A tryptophan on a helix lies at the heart of this site on glutamate-ammonia-ligase adenylyltransferase from Pseudomonadota, flanked by a histidine and a glutamate. The binder is a nanobody. Every structure and every effect on binding here comes from a prediction model, so treat them as plausible guesses rather than measurements.

The target sequence is MIAHPEWLTELESQPPQADEWQHYAAWLQEALCNVSDEAGLMRELRLFRRRIMVRIAWAQTLALVTEESILQQLSYLAETLIVAARDWLYDACCREWERRAMRRAKRNRC

The starting nanobody is EVQLVESGGGLVQAGGSLRLFCAASGFTVGNALMAWLRQAPGKRREWVALISSNGSTVYADSVKDRFTISRDNAKNTVSLQMNSLKPEDTAIYFCARHRHMLYDLWGQGTQVTVSS

Folding the sequences together gives this model.
Amino acid sequence: MIAHPEWLTELESQPPQADEWQHYAAWLQEALCNVSDEAGLMRELRLFRRRIMVRIAWAQTLALVTEESILQQLSYLAETLIVAARDWLYDACCREWERRAMRRAKRNRC
Amino acid sequence: EVQLVESGGGLVQAGGSLRLFCAASGFTVGNALMAWLRQAPGKRREWVALISSNGSTVYADSVKDRFTISRDNAKNTVSLQMNSLKPEDTAIYFCARHRHMLYDLWGQGTQVTVSS
């Protein structure tokens, strides 16, 4: 059973292409743009992984792509998820350090 | 209401250049994942180029190094510079917005015809 029945409609109207792995970073960046905390990050990463895995399975089952392409897509998906998590967490850490520094500067001036 | 309107299509000889424009209304292109796609007669619509909100771009292998997607946030437009055009580039070109794993907003398309 599919928890997201709308994903089947999406796959039928806009089926996967062999080179779409090149889009993963841009797609994931879009999905993460409204994420404000680490719990939201983990939810969106898990959802994205599952959504891409469904697209890969669809393409494999319907023979839309070669098996070599499938292996490449799985590798790029894993890399994309890791890089996105690293970058998001790094930016969150930088903003937290800046926020702490600004609060200390405010207090010291008084 | 949100909409996309393409322009700049036409007839051009092989080896020539053409620039397509996409004007957006109802949303800010700088905050969106925007794309150009094309559909040749008898073929499926295929993506050509993407530009993300941070300015990163991705190109289909068939157009890499010949086409350039760009964005003008002041005019709220996305453009596609097409150089070294080939007859196989003949298609209807669509501007689209990508959200939630699909293209959810489309223009009506602009015809590009490349003659030999």

Numbering runs sequentially along each chain, not by an antibody scheme. The nanobody's CDR1 and CDR3 loops meet the target's Trp27, CDR2 lies along the same helix from Gln22 to Gln29, and CDR3 also reaches Glu10, Gln14 and Arg51. Every substitution is in the binder, and each variant is compared with the parent, the best design so far.

Problem: What does Arg99Pro do in CDR3?

Solution: Predicted affinity falls sharply. Arg99 hydrogen-bonds to the target's Glu30 through its backbone, and the variant cannot be placed with confidence. Proline lacks a backbone NH and restricts the loop's shape, either of which could explain this.

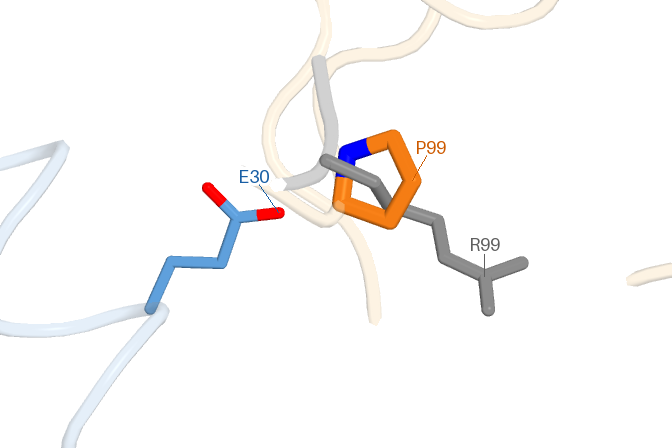
Arg99Pro laid onto the parent's pose near Glu30, with the old side chain gray, the new one orange and target residues blue. Throughout, dashed lines are the polar contacts of just the one model drawn; some don't hold up in repeat predictions, and the text doesn't count them.

Problem: How does Leu50Tyr fare in CDR2?

Solution: Predicted binding is much weaker. Leu50 rests against the target's His23, whereas the tyrosine variant has no reliable pose. The ring may be too bulky, or its hydroxyl unwelcome.

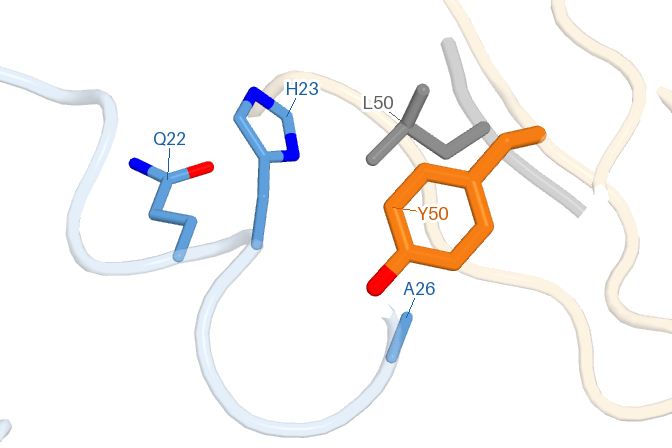
Leu50Tyr with the target's Gln22, His23 and Ala26.

Problem: What about Leu50Phe, a ring without the hydroxyl?

Solution: Predicted affinity is again far lower. No dependable pose replaces leucine's fit against the target's His23. Since both rings fare badly, size or shape is a likelier cause than the hydroxyl.

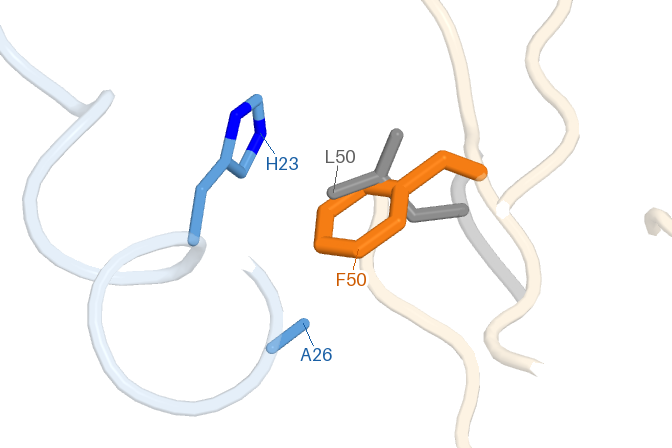
Leu50Phe with the target's His23 and Ala26.

Problem: What follows from Leu33Met+Arg99Ser, in CDR1 and CDR3?

Solution: The pair is predicted to be harmful. In the parent, Leu33 lies against the target's Ala26 and Trp27, and the backbone of Arg99 bonds to Glu30. The variant's placement is uncertain, and this comparison cannot separate the substitutions.

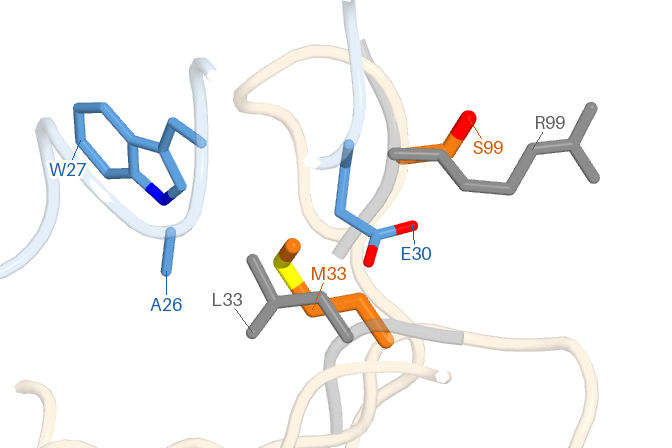
Leu33Met+Arg99Ser with the target's Ala26, Trp27 and Glu30.

Problem: And His98Glu+Arg99Ser, both in CDR3?

Solution: Predicted affinity rises, and this variant becomes the parent. His98 hydrogen-bonds to the target's Trp27 and Glu30; Glu98 bonds to His23 and Trp27 instead, still packing on the tryptophan. A carboxylate plausibly suits the NH groups of those rings. Ser99 only grazes Glu30, which now bonds to the backbone of the binder's His100, while framework Trp47 loses its bond to the target's Asp19. The credit belongs to the pair.

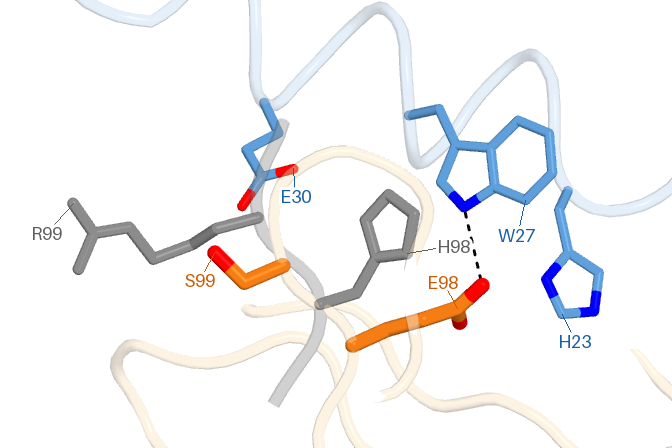
His98Glu+Arg99Ser with the target's His23, Trp27 and Glu30.

Problem: Back in CDR2, what does Leu50Arg do?

Solution: Predicted binding is far weaker. Leucine's contact with the target's His23 gives way to an uncertain pose. Arginine adds charge, but like both rings it is larger than leucine, which suggests a tight space.

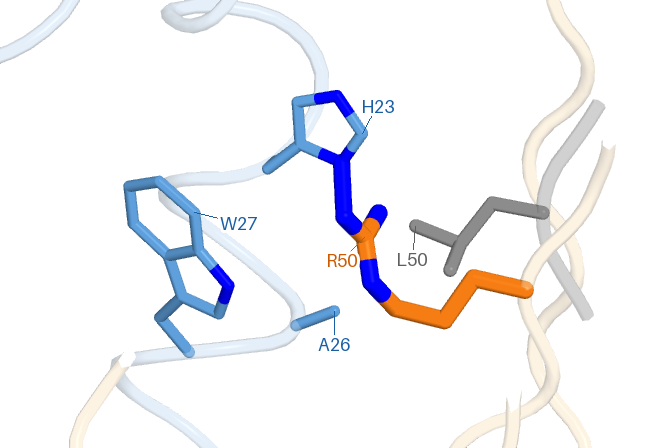
Leu50Arg with the target's His23, Ala26 and Trp27.

Problem: How does Glu98Ser+Ser99Arg compare with the parent?

Solution: Predicted affinity is about the same, and the parent stays. Ser98 keeps the hydrogen bond to the target's Trp27 but not the packing or the bond to His23. That histidine gains the binder's Tyr103 as a partner and loses its bond to Trp47. Arg99, like serine, hardly reaches Glu30. A negative charge at position 98 thus seems dispensable.

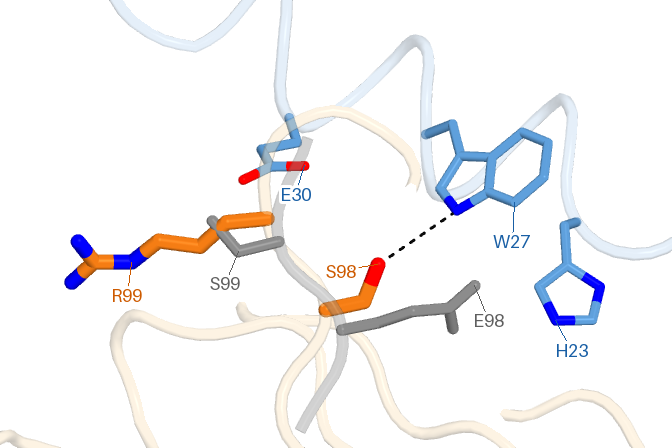
Glu98Ser+Ser99Arg with the target's His23, Trp27 and Glu30.

Problem: Does Leu33Ile, a swap of isomers in CDR1, matter?

Solution: It is predicted to be helpful, and it is carried forward. In the current parent Leu33 packs only on the target's Ala26, while Ile33 covers Ala26, Trp27 and Glu30. Branching nearer the backbone appears to fit this helix face better. The backbone of the binder's Tyr59 also gains a bond to the target's Gln22, although Trp47 loses its bond to His23 and Glu98 its packing on Trp27.

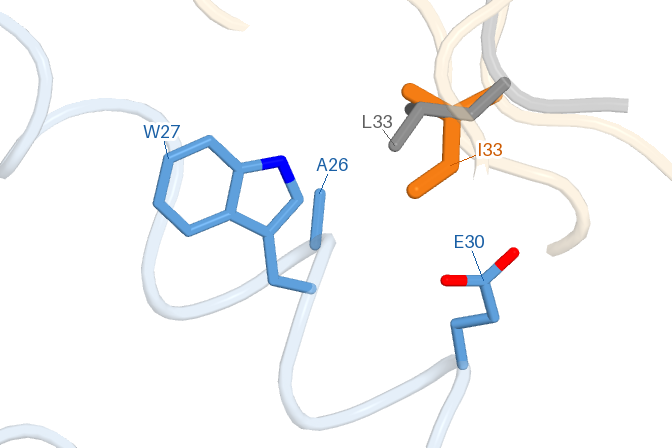
Leu33Ile with the target's Ala26, Trp27 and Glu30.

Problem: What happens with Ser52Ala+Ser53Ile in CDR2?

Solution: Predicted binding is stronger, making this the new parent. The binder's Ser52 hydrogen-bonds to the target's Gln29, which Ser53 merely brushes. Afterwards Ala52 sits against the target's Ala26, and Ile53 against its Glu30 and Cys33. Added nonpolar contact probably outweighs an exposed hydrogen bond that water could also supply, though neither substitution is tested alone.

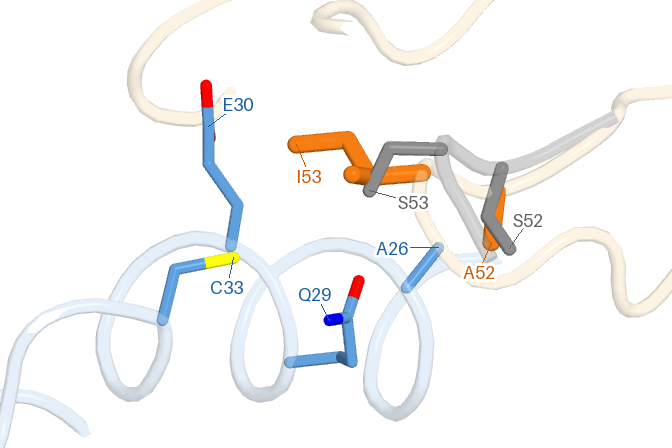
Ser52Ala+Ser53Ile with the target's Ala26, Gln29, Glu30 and Cys33.

Problem: What is the effect of Ile53Leu+Tyr103Arg, in CDR2 and CDR3?

Solution: Predicted affinity falls a long way. Yet Leu53 still meets the target's Glu30 and Cys33, and Arg103 keeps the backbone bond to Gln14. The contacts do not explain the drop, and either substitution could be responsible.

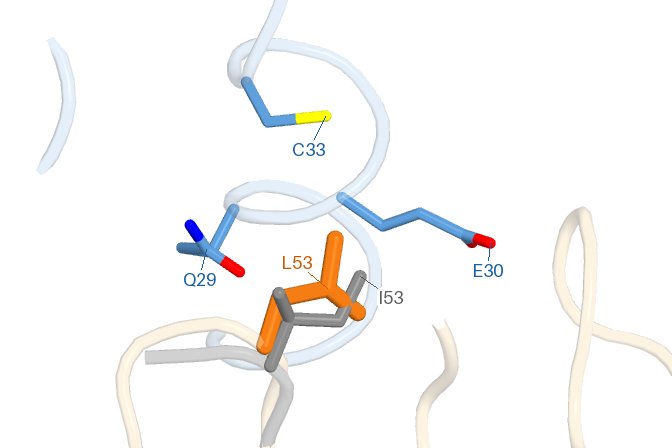
Ile53Leu with the target's Gln29, Glu30 and Cys33.

Problem: In the same two loops, what about Val58Ser+Met101Ile?

Solution: The pair is predicted to be harmless, with no clear gain, and is not kept. Ser58 trades valine's packing on the target's Gln22 for a hydrogen bond to that residue's backbone. Ile101, like methionine, lies against the target's Trp27 and Arg51, but touches Arg55 in place of Ile52. This patch seems to accept another hydrophobic shape.

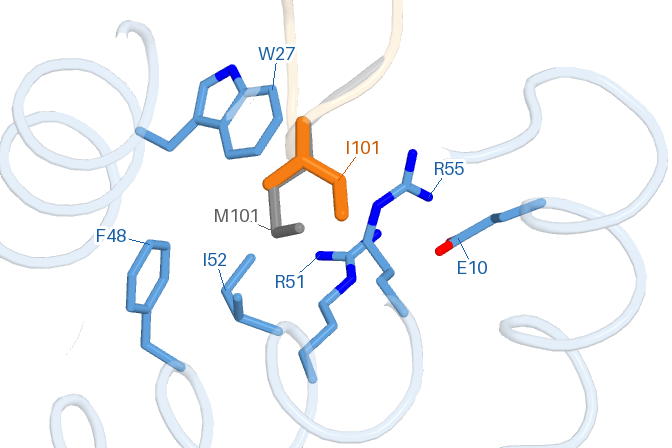
Met101Ile with the target's Glu10, Trp27, Phe48, Arg51, Ile52 and Arg55.

Problem: What if Glu98Gly removes that CDR3 side chain altogether?

Solution: Predicted affinity is much lower. The hydrogen bonds to the target's His23 and Trp27 vanish, glycine scarcely contacts Glu30, and the binder's Tyr59 loses its bond to Gln22. Serine retains the bond to Trp27 in the earlier variant, so that bond may be the important one, although glycine could also loosen the loop.

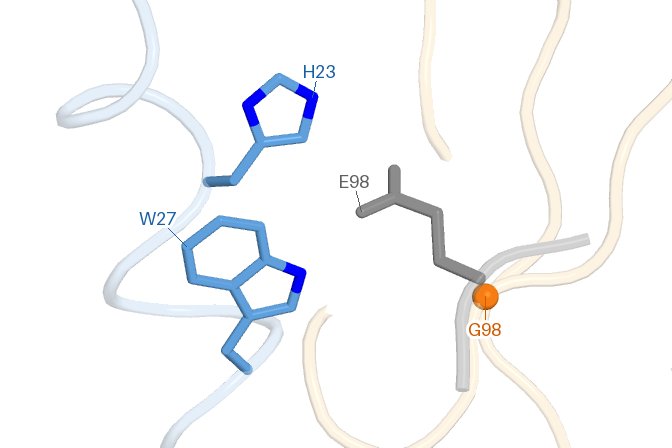
Glu98Gly with the target's His23 and Trp27.

Problem: How does Glu98Arg+Ser99Ala fare?

Solution: Predicted binding is much weaker. The parent's Glu98 bonds to the target's His23 and Trp27, while Ser99 only skims Glu30; the variant has no trustworthy pose. Arginine is long and a poor hydrogen-bond acceptor, making it the likelier cause, but alanine is not ruled out.

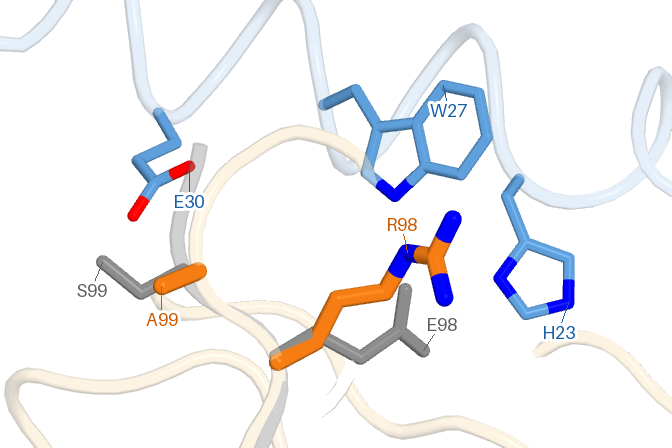
Glu98Arg+Ser99Ala laid onto the parent's pose, with the target's His23, Trp27 and Glu30.

Problem: What do the charges of Ser99Glu+Met101Arg bring to CDR3?

Solution: They are predicted to be very harmful. The model cannot settle on a pose. In the parent's arrangement, Glu99 would sit near the target's Glu30, and Arg101 would replace methionine against its Trp27, Arg51 and Ile52. Like charges could repel at either position.

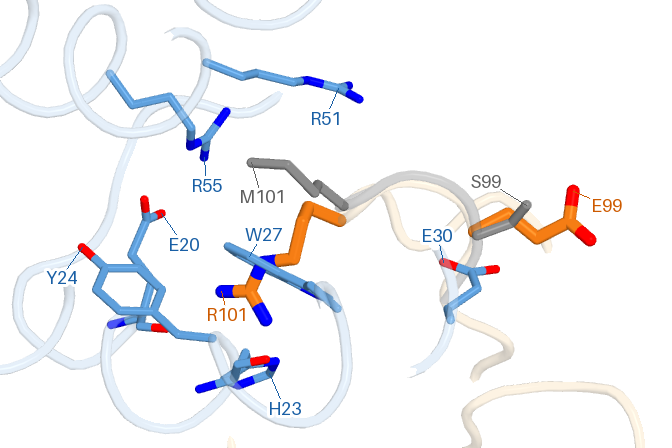
Ser99Glu+Met101Arg laid onto the parent's pose, with the target's Glu20, His23, Tyr24, Trp27, Glu30, Arg51 and Arg55.

Problem: Further along CDR3, what does Leu102Ser do?

Solution: Predicted affinity falls. Leu102 lies across the target's Glu10 and Gln14, but serine reaches only Gln14. Even polar residues have carbon stems to pack against, and serine is probably too short to cover them.

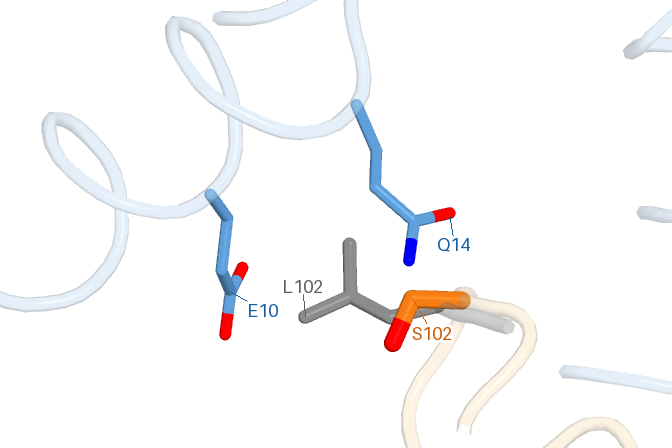
Leu102Ser with the target's Glu10 and Gln14.

Problem: What about Met101Gln+Leu102Ile?

Solution: Predicted affinity is far lower. Without a credible pose, neither methionine's packing on the target's Trp27, Arg51 and Ile52 nor leucine's on Glu10 and Gln14 has a clear counterpart. Glutamine is close to methionine in size, but its amide may be costly to bury.

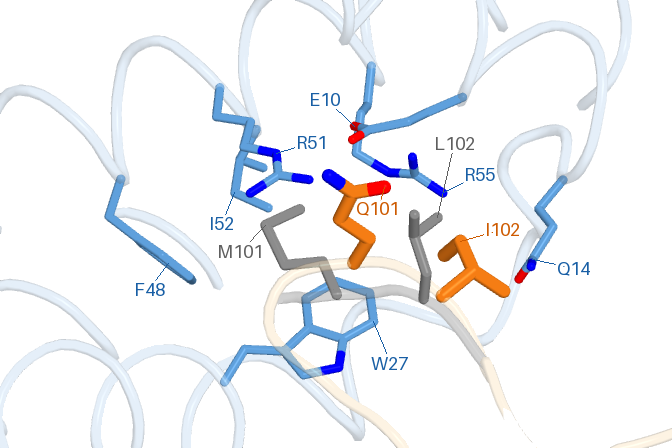
Met101Gln+Leu102Ile laid onto the parent's pose, with the target's Glu10, Gln14, Trp27, Phe48, Arg51, Ile52 and Arg55.

Problem: And Leu102Ile alone?

Solution: Predicted binding is essentially unchanged, so the parent stays. Isoleucine covers the target's Glu10 and Gln14 as leucine does. This points to Met101Gln as the main liability in the preceding pair.

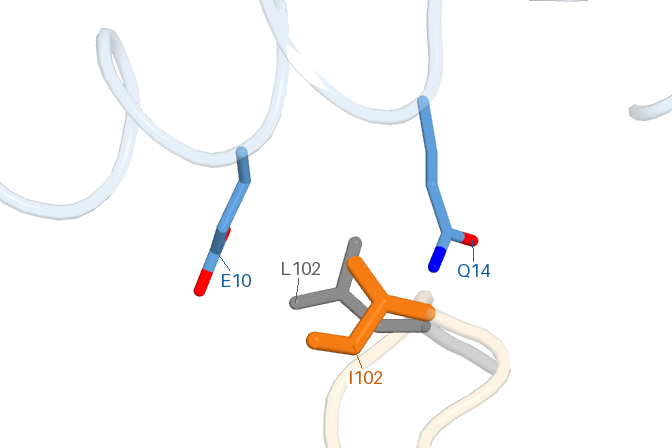
Leu102Ile with the target's Glu10 and Gln14.

Problem: What does Ser99Asn do in CDR3?

Solution: Predicted affinity holds steady, and the substitution is not kept. Asparagine, like serine, makes only glancing contact with the target's Glu30, so this side chain seems to contribute little directly.

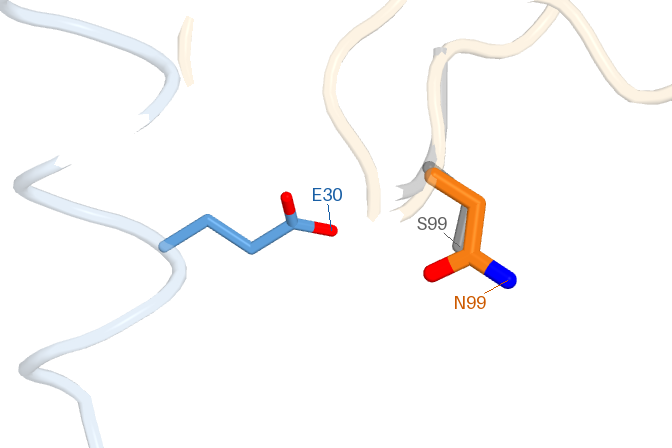
Ser99Asn with the target's Glu30.

The best design carries Leu33Ile+Ser52Ala+Ser53Ile+His98Glu+Arg99Ser. Its predicted binding is much stronger than that of the starting nanobody, and its interface is modelled with confidence.

Its sequence is EVQLVESGGGLVQAGGSLRLFCAASGFTVGNAIMAWLRQAPGKRREWVALIAINGSTVYADSVKDRFTISRDNAKNTVSLQMNSLKPEDTAIYFCARESHMLYDLWGQGTQVTVSS

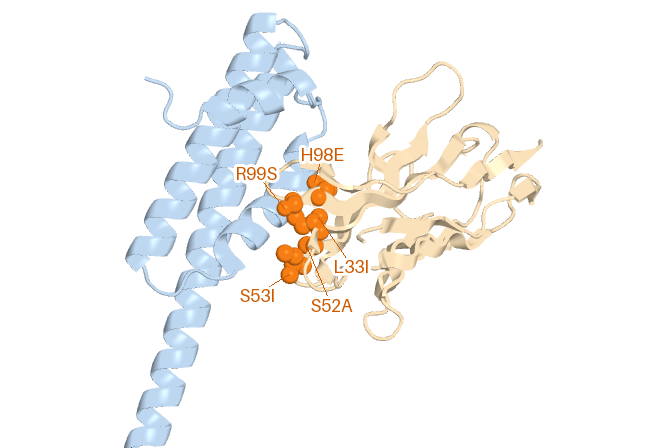
The final complex, with the target pale blue, the binder pale orange and side chains that differ from the start as orange spheres.

What does this target want? The predictions favor close nonpolar packing along the helix bearing Trp27: the binder's Ile33 over the target's Ala26, Trp27 and Glu30, Leu50 against His23 and Ala26, and the Ala52 and Ile53 pair extending the cover toward the target's Cys33. Binder position 98 suits a side chain that can accept a hydrogen bond from Trp27, such as glutamate or serine.

They also favor hydrophobic side chains at binder positions 101 and 102: methionine or perhaps isoleucine against Trp27 and Arg51, and leucine or isoleucine across Glu10 and Gln14. Backbone bonds from the binder's Tyr59, His100 and Tyr103 complete the interface, while position 99 accepts serine, asparagine or arginine.

The predictions argue against aromatic rings or arginine at 50, glycine at 98, proline at 99 and serine at 102. Arginine at 98, glutamate at 99, glutamine or arginine at 101, and the Leu33Met and Ile53Leu+Tyr103Arg changes also deserve caution, though each is seen only in a variant with two substitutions.